Scientist: The target is an N-acetylmuramoyl-L-alanine amidase from Enterobacterales.

Target sequence: MSRLINLLIVHCAATANGKALGNAKENAAQVIDRWHKERGFHRASPGNSNGLTSIGYHCVIDTDGTLLTGRDESEVGAHVAGHNATSIGVCMVGTDSFTPAQWATLKSTILRLRDKYRNAEICGHNQFSNKICPGFHVPDWVDGEFAPLPGHIVDPL

Starting binder: MDFVEQLLALPDLDDDVQMMIEGNDDFAAYLREQHRRERPLPSAAWARRLFEEFAAAHGYPTDFSDFH

Folding the sequences together gives this model.
Amino acid sequence: MSRLINLLIVHCAATANGKALGNAKENAAQVIDRWHKERGFHRASPGNSNGLTSIGYHCVIDTDGTLLTGRDESEVGAHVAGHNATSIGVCMVGTDSFTPAQWATLKSTILRLRDKYRNAEICGHNQFSNKICPGFHVPDWVDGEFAPLPGHIVDPL
Amino acid sequence: MDFVEQLLALPDLDDDVQMMIEGNDDFAAYLREQHRRERPLPSAAWARRLFEEFAAAHGYPTDFSDFH
Repeated sequence: MSRLINLLIVHCAATANGKALGNAKENAAQVIDRWHKERGFHRASPGNSNGLTSIGYHCVIDTDGTLLTGRDESEVGAHVAGHNATSIGVCMVGTDSFTPAQWATLKSTILRLRDKYRNAEICGHNQFSNKICPGFHVPDWVDGEFAPLPGHIVDPL
Repeated sequence: MDFVEQLLALPDLDDDVQMMIEGNDDFAAYLREQHRRERPLPSAAWARRLFEEFAAAHGYPTDFSDFH
């Protein structure tokens, strides 16, 4: 039924800081789903009914703080090579600076996931690769009790 | 141990191949089917070749280096 989860991994979408990815026609998760479909991702047996076919992340947080579902938590994600089997991926729209609403939603989301997966470590994608994603140092964020990091805060555009 | 799981355990398996296996369930199934036909030992080179063939057949890119 459930997967063993030992990592909660924070990502960014590599998009403009403060600029919403969602719009009147598609929300941010639908946009990312299209990008991941073009990359070859495909969920043959989705564990939820959100209508997304391809997205590799489990959650997406757009610039207004809206929390959107991706893959069901029971599904292996496609977001971090070598660690997908035992992780949950949470993606923040932006590159390295996020709105106060995004920081608030990220905090509440990670705390809920940590309560569910009690031994999971909270990490950034950049701890497993040479990428800058998610554009900040996640251990400092955790040590700072999940307060928005100075220098990484932007107003929505 | 399932053959795809043996491939994922290889220390030299390309990150791009890992991402496609976990990102596309049909690719994982394709690898299992080709394993039944060819019966190879688990090999990163074999998996990379099948990945490139699968990607070409579907018009997918083979480079995930810009993936976040």

All structures and binding changes here are computed predictions, not measurements.

The first trial is Y60→W, at a binder loop residue resting against the target's G40. Could it boost binding?

Colleague: No, predicted binding stays about level. Tryptophan also rests on G40, so the larger ring seems to add nothing. We keep tyrosine.

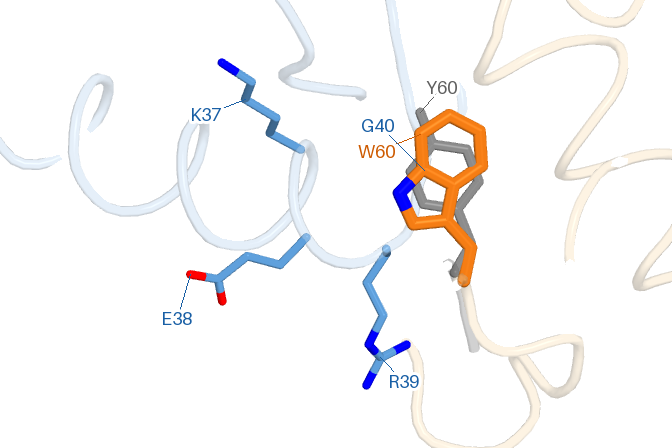
Y60→W near target K37, E38, R39 and G40, with the old side chain gray, the new one orange and target residues blue. The close-ups each come from a single predicted structure, whose polar contacts are dashed; the description keeps to bonds found in a majority of the models.

Scientist: In the same binder loop, D66 forms a salt bridge with target R39. Does D66→Y favour or disfavour binding?

Colleague: It is predicted to disfavour binding, and the variant has no reliable placement on the target. A bulky, neutral ring may suit this spot beside arginine less well than a small acid. D66 stays.

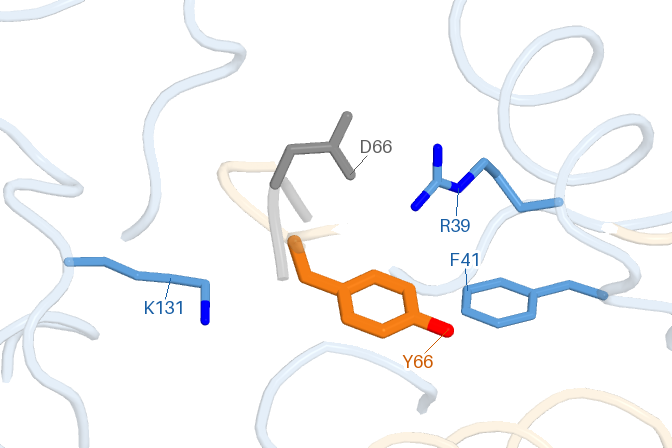
D66→Y laid onto the parent's pose, near target R39, F41 and K131.

Scientist: Binder M19, in helix 2, lies against target A78, H79 and A81, while D26, in helix 3, grazes H42 and A44. With M19→V + D26→N, does the binder hold on any differently?

Colleague: Yes, its predicted hold weakens and its position becomes uncertain, so we drop both. Short, branched valine may lack methionine's reach, but removing the charge at 26 could also be responsible.

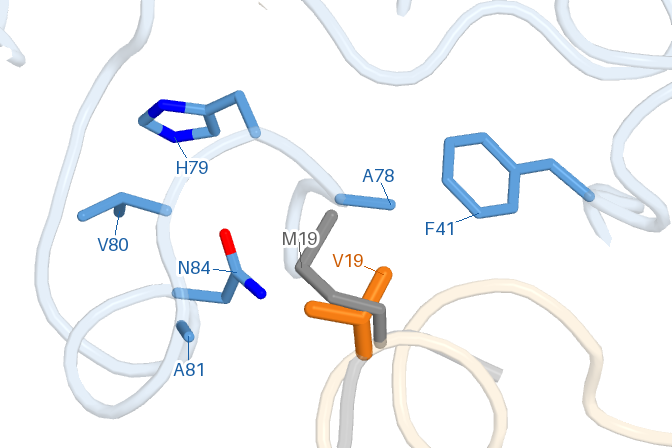
M19→V near target F41, A78, H79, V80, A81 and N84.

Scientist: Binder M20, in helix 2, touches target G40, and loop residue F64 touches target F41. Is the effect of M20→E + F64→Y on affinity positive, negative or null?

Colleague: Negative in the prediction, with no dependable binding arrangement. Both mutations add polarity to nonpolar contacts, which may be costly, though their effects can't be separated. Neither is kept.

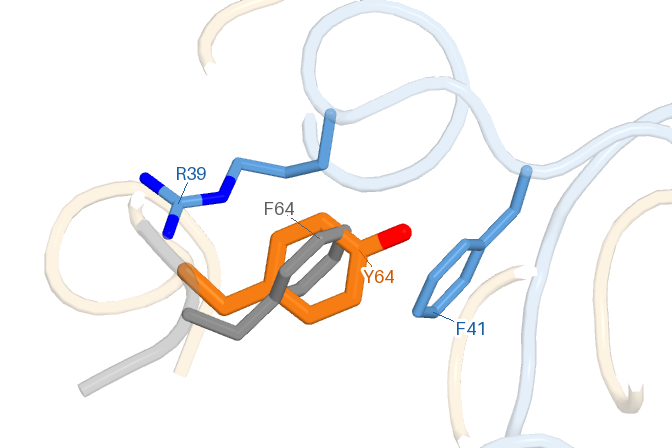
F64→Y laid onto the parent's pose, near target R39 and F41.

Scientist: Could Y60→H + D66→E boost binding, changing the residues that meet target G40 and R39?

Colleague: No, it is predicted to reduce binding, and the complex is too uncertain to read contacts from. Glutamate keeps the charge but is longer, so size may matter at 66. Histidine could equally be the cause. We discard the pair.

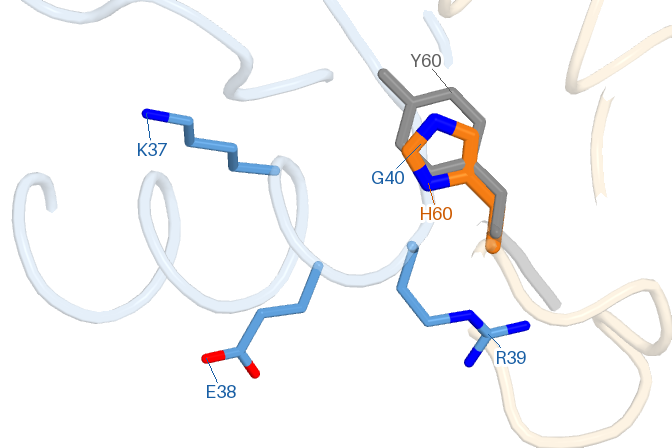
Y60→H near target K37, E38, R39 and G40.

Scientist: Binder G23, in helix 2, hydrogen-bonds through its backbone to target R71 and to the backbone of target H42. How does G23→L affect binding?

Colleague: It is expected to disfavour binding, and no convincing complex emerges. Glycine probably lets the backbones approach closely, leaving little room for leucine. G23 stays.

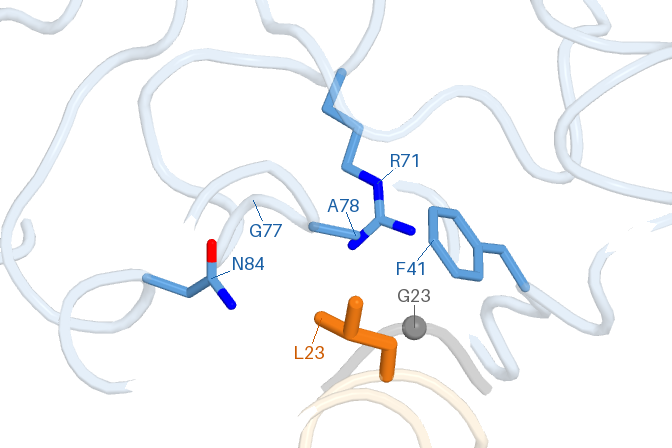
G23→L near target F41, R71, G77, A78 and N84.

Scientist: If Y60→T replaces the ring beside target G40, does the binder hold on differently?

Colleague: Not really; the modelled hold is much the same. Threonine still touches G40, which suggests this contact doesn't need an aromatic ring. The parent sequence is unchanged.

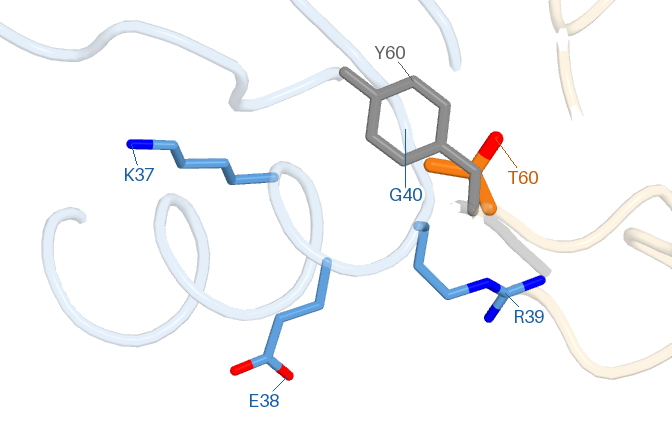
Y60→T near target K37, E38, R39 and G40.

Scientist: Binder Q18, in helix 2, hydrogen-bonds to the backbone of target G82. Is the effect of Q18→N positive, negative or null?

Colleague: Positive for predicted affinity. Asparagine keeps that bond and also settles against target A81, although binder M19 loses touch with target A78. The added contact with alanine may explain the gain. N18 enters the parent sequence.

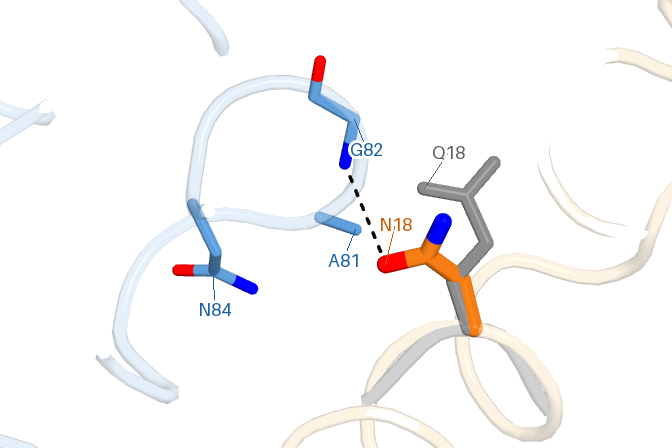
Q18→N near target A81, G82 and N84.

Scientist: On the same helix, E22 lies against target V76 and N84, hydrogen-bonds to N84, and bonds to R71 through its backbone. Could E22→H boost binding?

Colleague: Yes, it is predicted to. Histidine keeps those contacts and adds target A78, which binder M19 also regains. A ring that can hydrogen-bond plausibly suits this partly nonpolar patch better than an acid. The gain comes despite binder G23 losing its bond to R71, D25 its packing against A44, and D26 a bond to H42. H22 is carried forward.

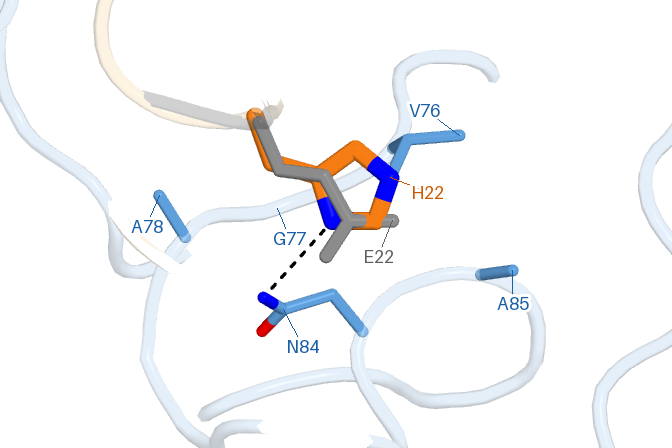
E22→H near target V76, G77, A78, N84 and A85.

Scientist: Does Y60→F, removing the hydroxyl from the ring beside target G40, favour or disfavour binding?

Colleague: Neither, by the prediction. Phenylalanine keeps the contact, as tryptophan and threonine do. Target glycine offers no side chain to fit around, which may explain the tolerance. Y60 remains.

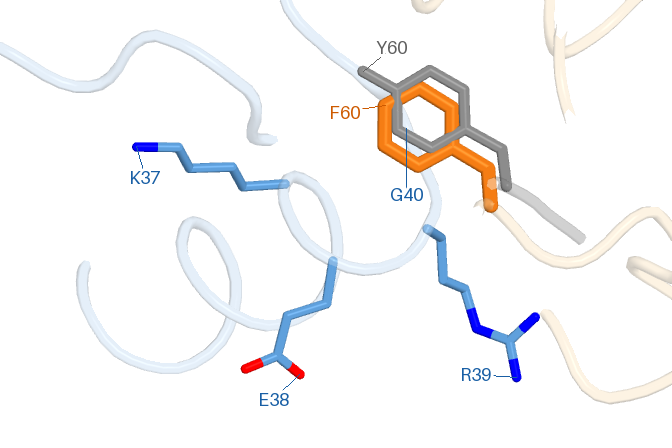
Y60→F near target K37, E38, R39 and G40.

Scientist: Binder D25, in helix 3, pairs backbones with target H42, touches R43 and hydrogen-bonds to the backbone of A44. Does D25→L change the hold?

Colleague: Yes, the binder is predicted to lose some hold. Leucine preserves the H42 pairing and leans on A44, but the bond to A44 and the R43 contact disappear, as does binder D63's backbone bond to target R39. The A44 backbone probably needs a polar partner, which leucine's side chain cannot be. We keep D25.

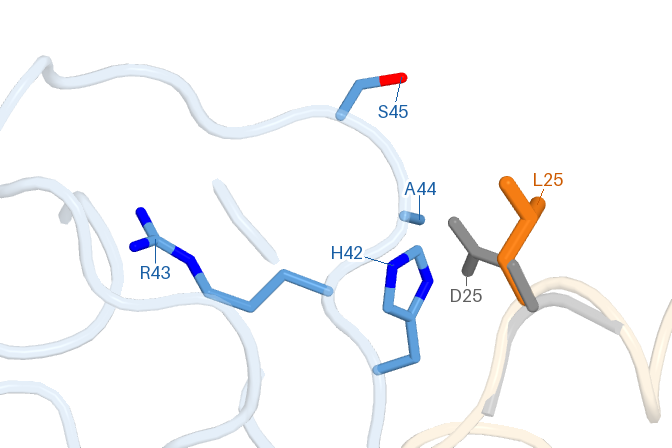
D25→L near target H42, R43, A44 and S45.

Scientist: In the binder's tail loop, D63 makes that backbone bond to target R39, and S65 only brushes target K131. What is the effect of D63→N + S65→Q on affinity?

Colleague: Essentially null, as computed. Q65 gains a backbone bond to K131, while N63 has no lasting contact and binder F67 leaves target H79. The gains and losses may cancel. Neither mutation is kept.

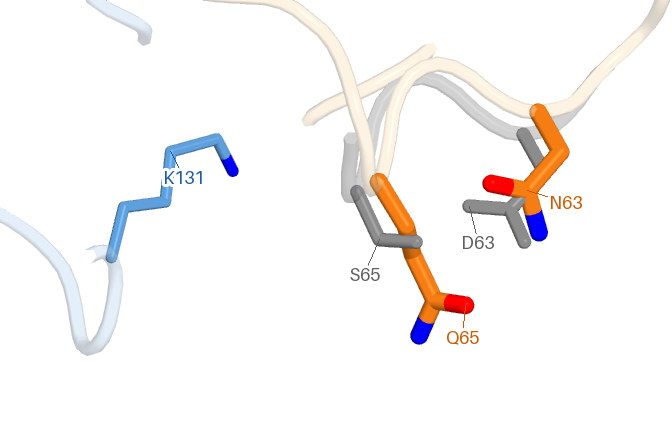
D63→N + S65→Q near target K131.

Scientist: Could F64→R boost binding, replacing the ring that meets target F41?

Colleague: No, binding is expected to stay level. Arginine sits near the similarly charged target K131. Binder D63 and D66 lose their bond and salt bridge to target R39, and binder H68 loses its backbone bond to target H125. The contacts don't explain why this costs so little, but they suggest the salt bridge is dispensable. F64 stays.

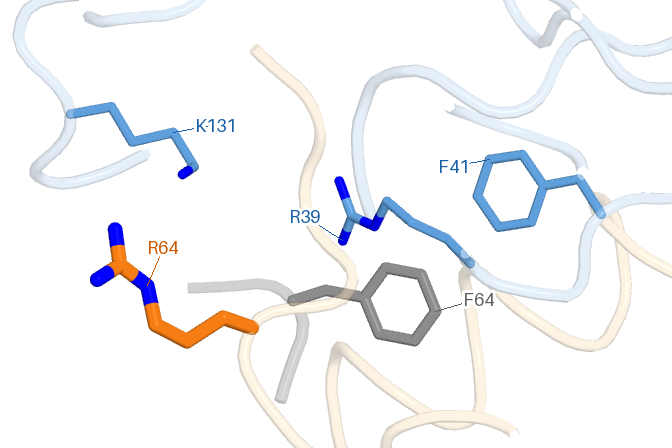
F64→R near target R39, F41 and K131.

Scientist: Binder N24, in the loop between helices 2 and 3, hydrogen-bonds to the backbone of target G40, and F64 rests on target F41. Does N24→D + F64→Y favour or disfavour binding?

Colleague: It strongly disfavours predicted binding, leaving no trustworthy placement, and we reject it. If asparagine donates its bond to a backbone carbonyl, aspartate could not take over. However, F64→Y also appears in the unfavourable pair with M20→E and is never tested alone, so either mutation could be responsible.

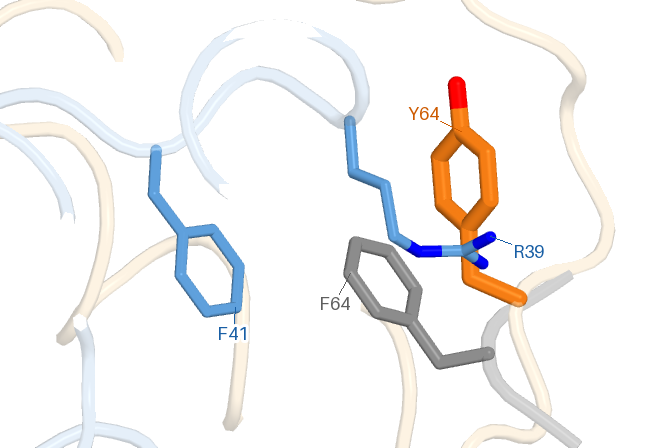
F64→Y laid onto the parent's pose, beside target R39 and F41.

Scientist: Binder F67, in the tail, nestles against target H36, F41 and H79. Does F67→R alter the hold?

Colleague: Not really; the predicted hold is about the same. R67 gives up those contacts and makes a backbone bond to target K131. Binder D63 and D66 again let go of R39, and target F41 trades binder F64 for M19. The interface may be rearranging enough to compensate. We retain F67.

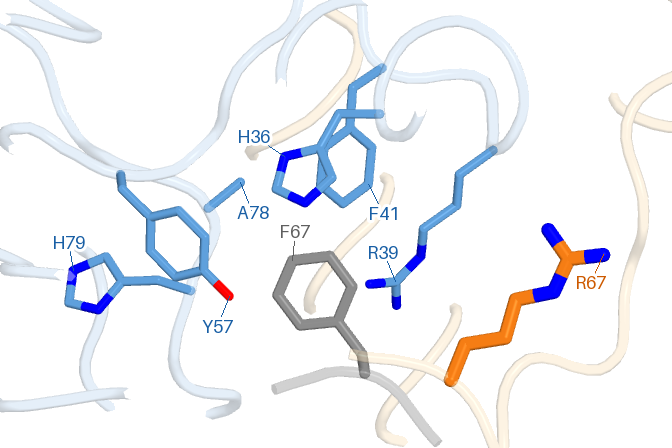
F67→R near target H36, R39, F41, Y57, A78 and H79.

Scientist: Binder N18 touches target A81 and bonds to the G82 backbone, while N24 bonds to the G40 backbone. Is the effect of N18→R + N24→S positive, negative or null?

Colleague: Positive for predicted affinity, and both are kept. R18 stays against A81 without the G82 bond, and S24 preserves the G40 bond. Binder M20 gains target F41, G23 regains R71 and D25 settles back against A44, while H22 loses A78 and D25 loses R43. The smaller serine may let this stretch seat more closely, but neither mutation can be credited alone.

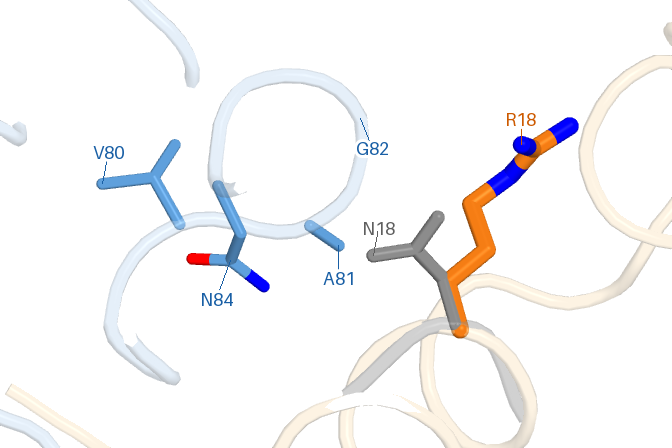
N18→R near target V80, A81, G82 and N84.

Scientist: Which design is best overall?

Colleague: This latest one, which differs from the start by Q18→R + E22→H + N24→S. Its predicted binding is far better, and its interface is modelled with confidence.

Final binder: MDFVEQLLALPDLDDDVRMMIHGSDDFAAYLREQHRRERPLPSAAWARRLFEEFAAAHGYPTDFSDFH

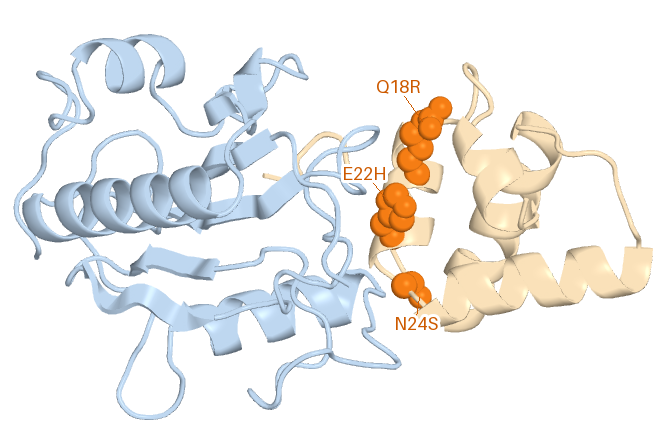
The whole final complex, with the target pale blue, the binder pale orange and side chains that differ from the start as orange spheres.

Scientist: So what does this target want from a binder?

Colleague: The predictions favour a close fit between binder positions 18 to 26 and two target loops, around G40 to A44 and V76 to N84. Position 18 does well with a side chain that touches A81, as asparagine and arginine do. At 22, the predictions favour histidine, which offers both packing and a hydrogen bond to N84. They also favour glycine at 23 for the backbone approach to H42, and aspartate at 25 to bond with A44. The best design has a small, neutral hydrogen-bonding residue at 24 facing G40, and methionines at 19 and 20 covering A78 to A81, G40 and F41, though these positions are only varied in pairs of mutations.

The binder's tail adds contacts around target R39 and F41, and its H68 reaches target H11, A14, Y57, H125 and C133 but is never varied. Much of the tail seems tolerant: several side chains serve at 60, and arginine at 64 or 67 changes little, but none of these improves predicted binding.

The predictions argue against leucine at 23 or 25 and tyrosine at 66. With less certainty, since each comes with another mutation, they caution against valine at 19, acids at 20 or 24, asparagine at 26, histidine at 60, tyrosine at 64 and glutamate at 66.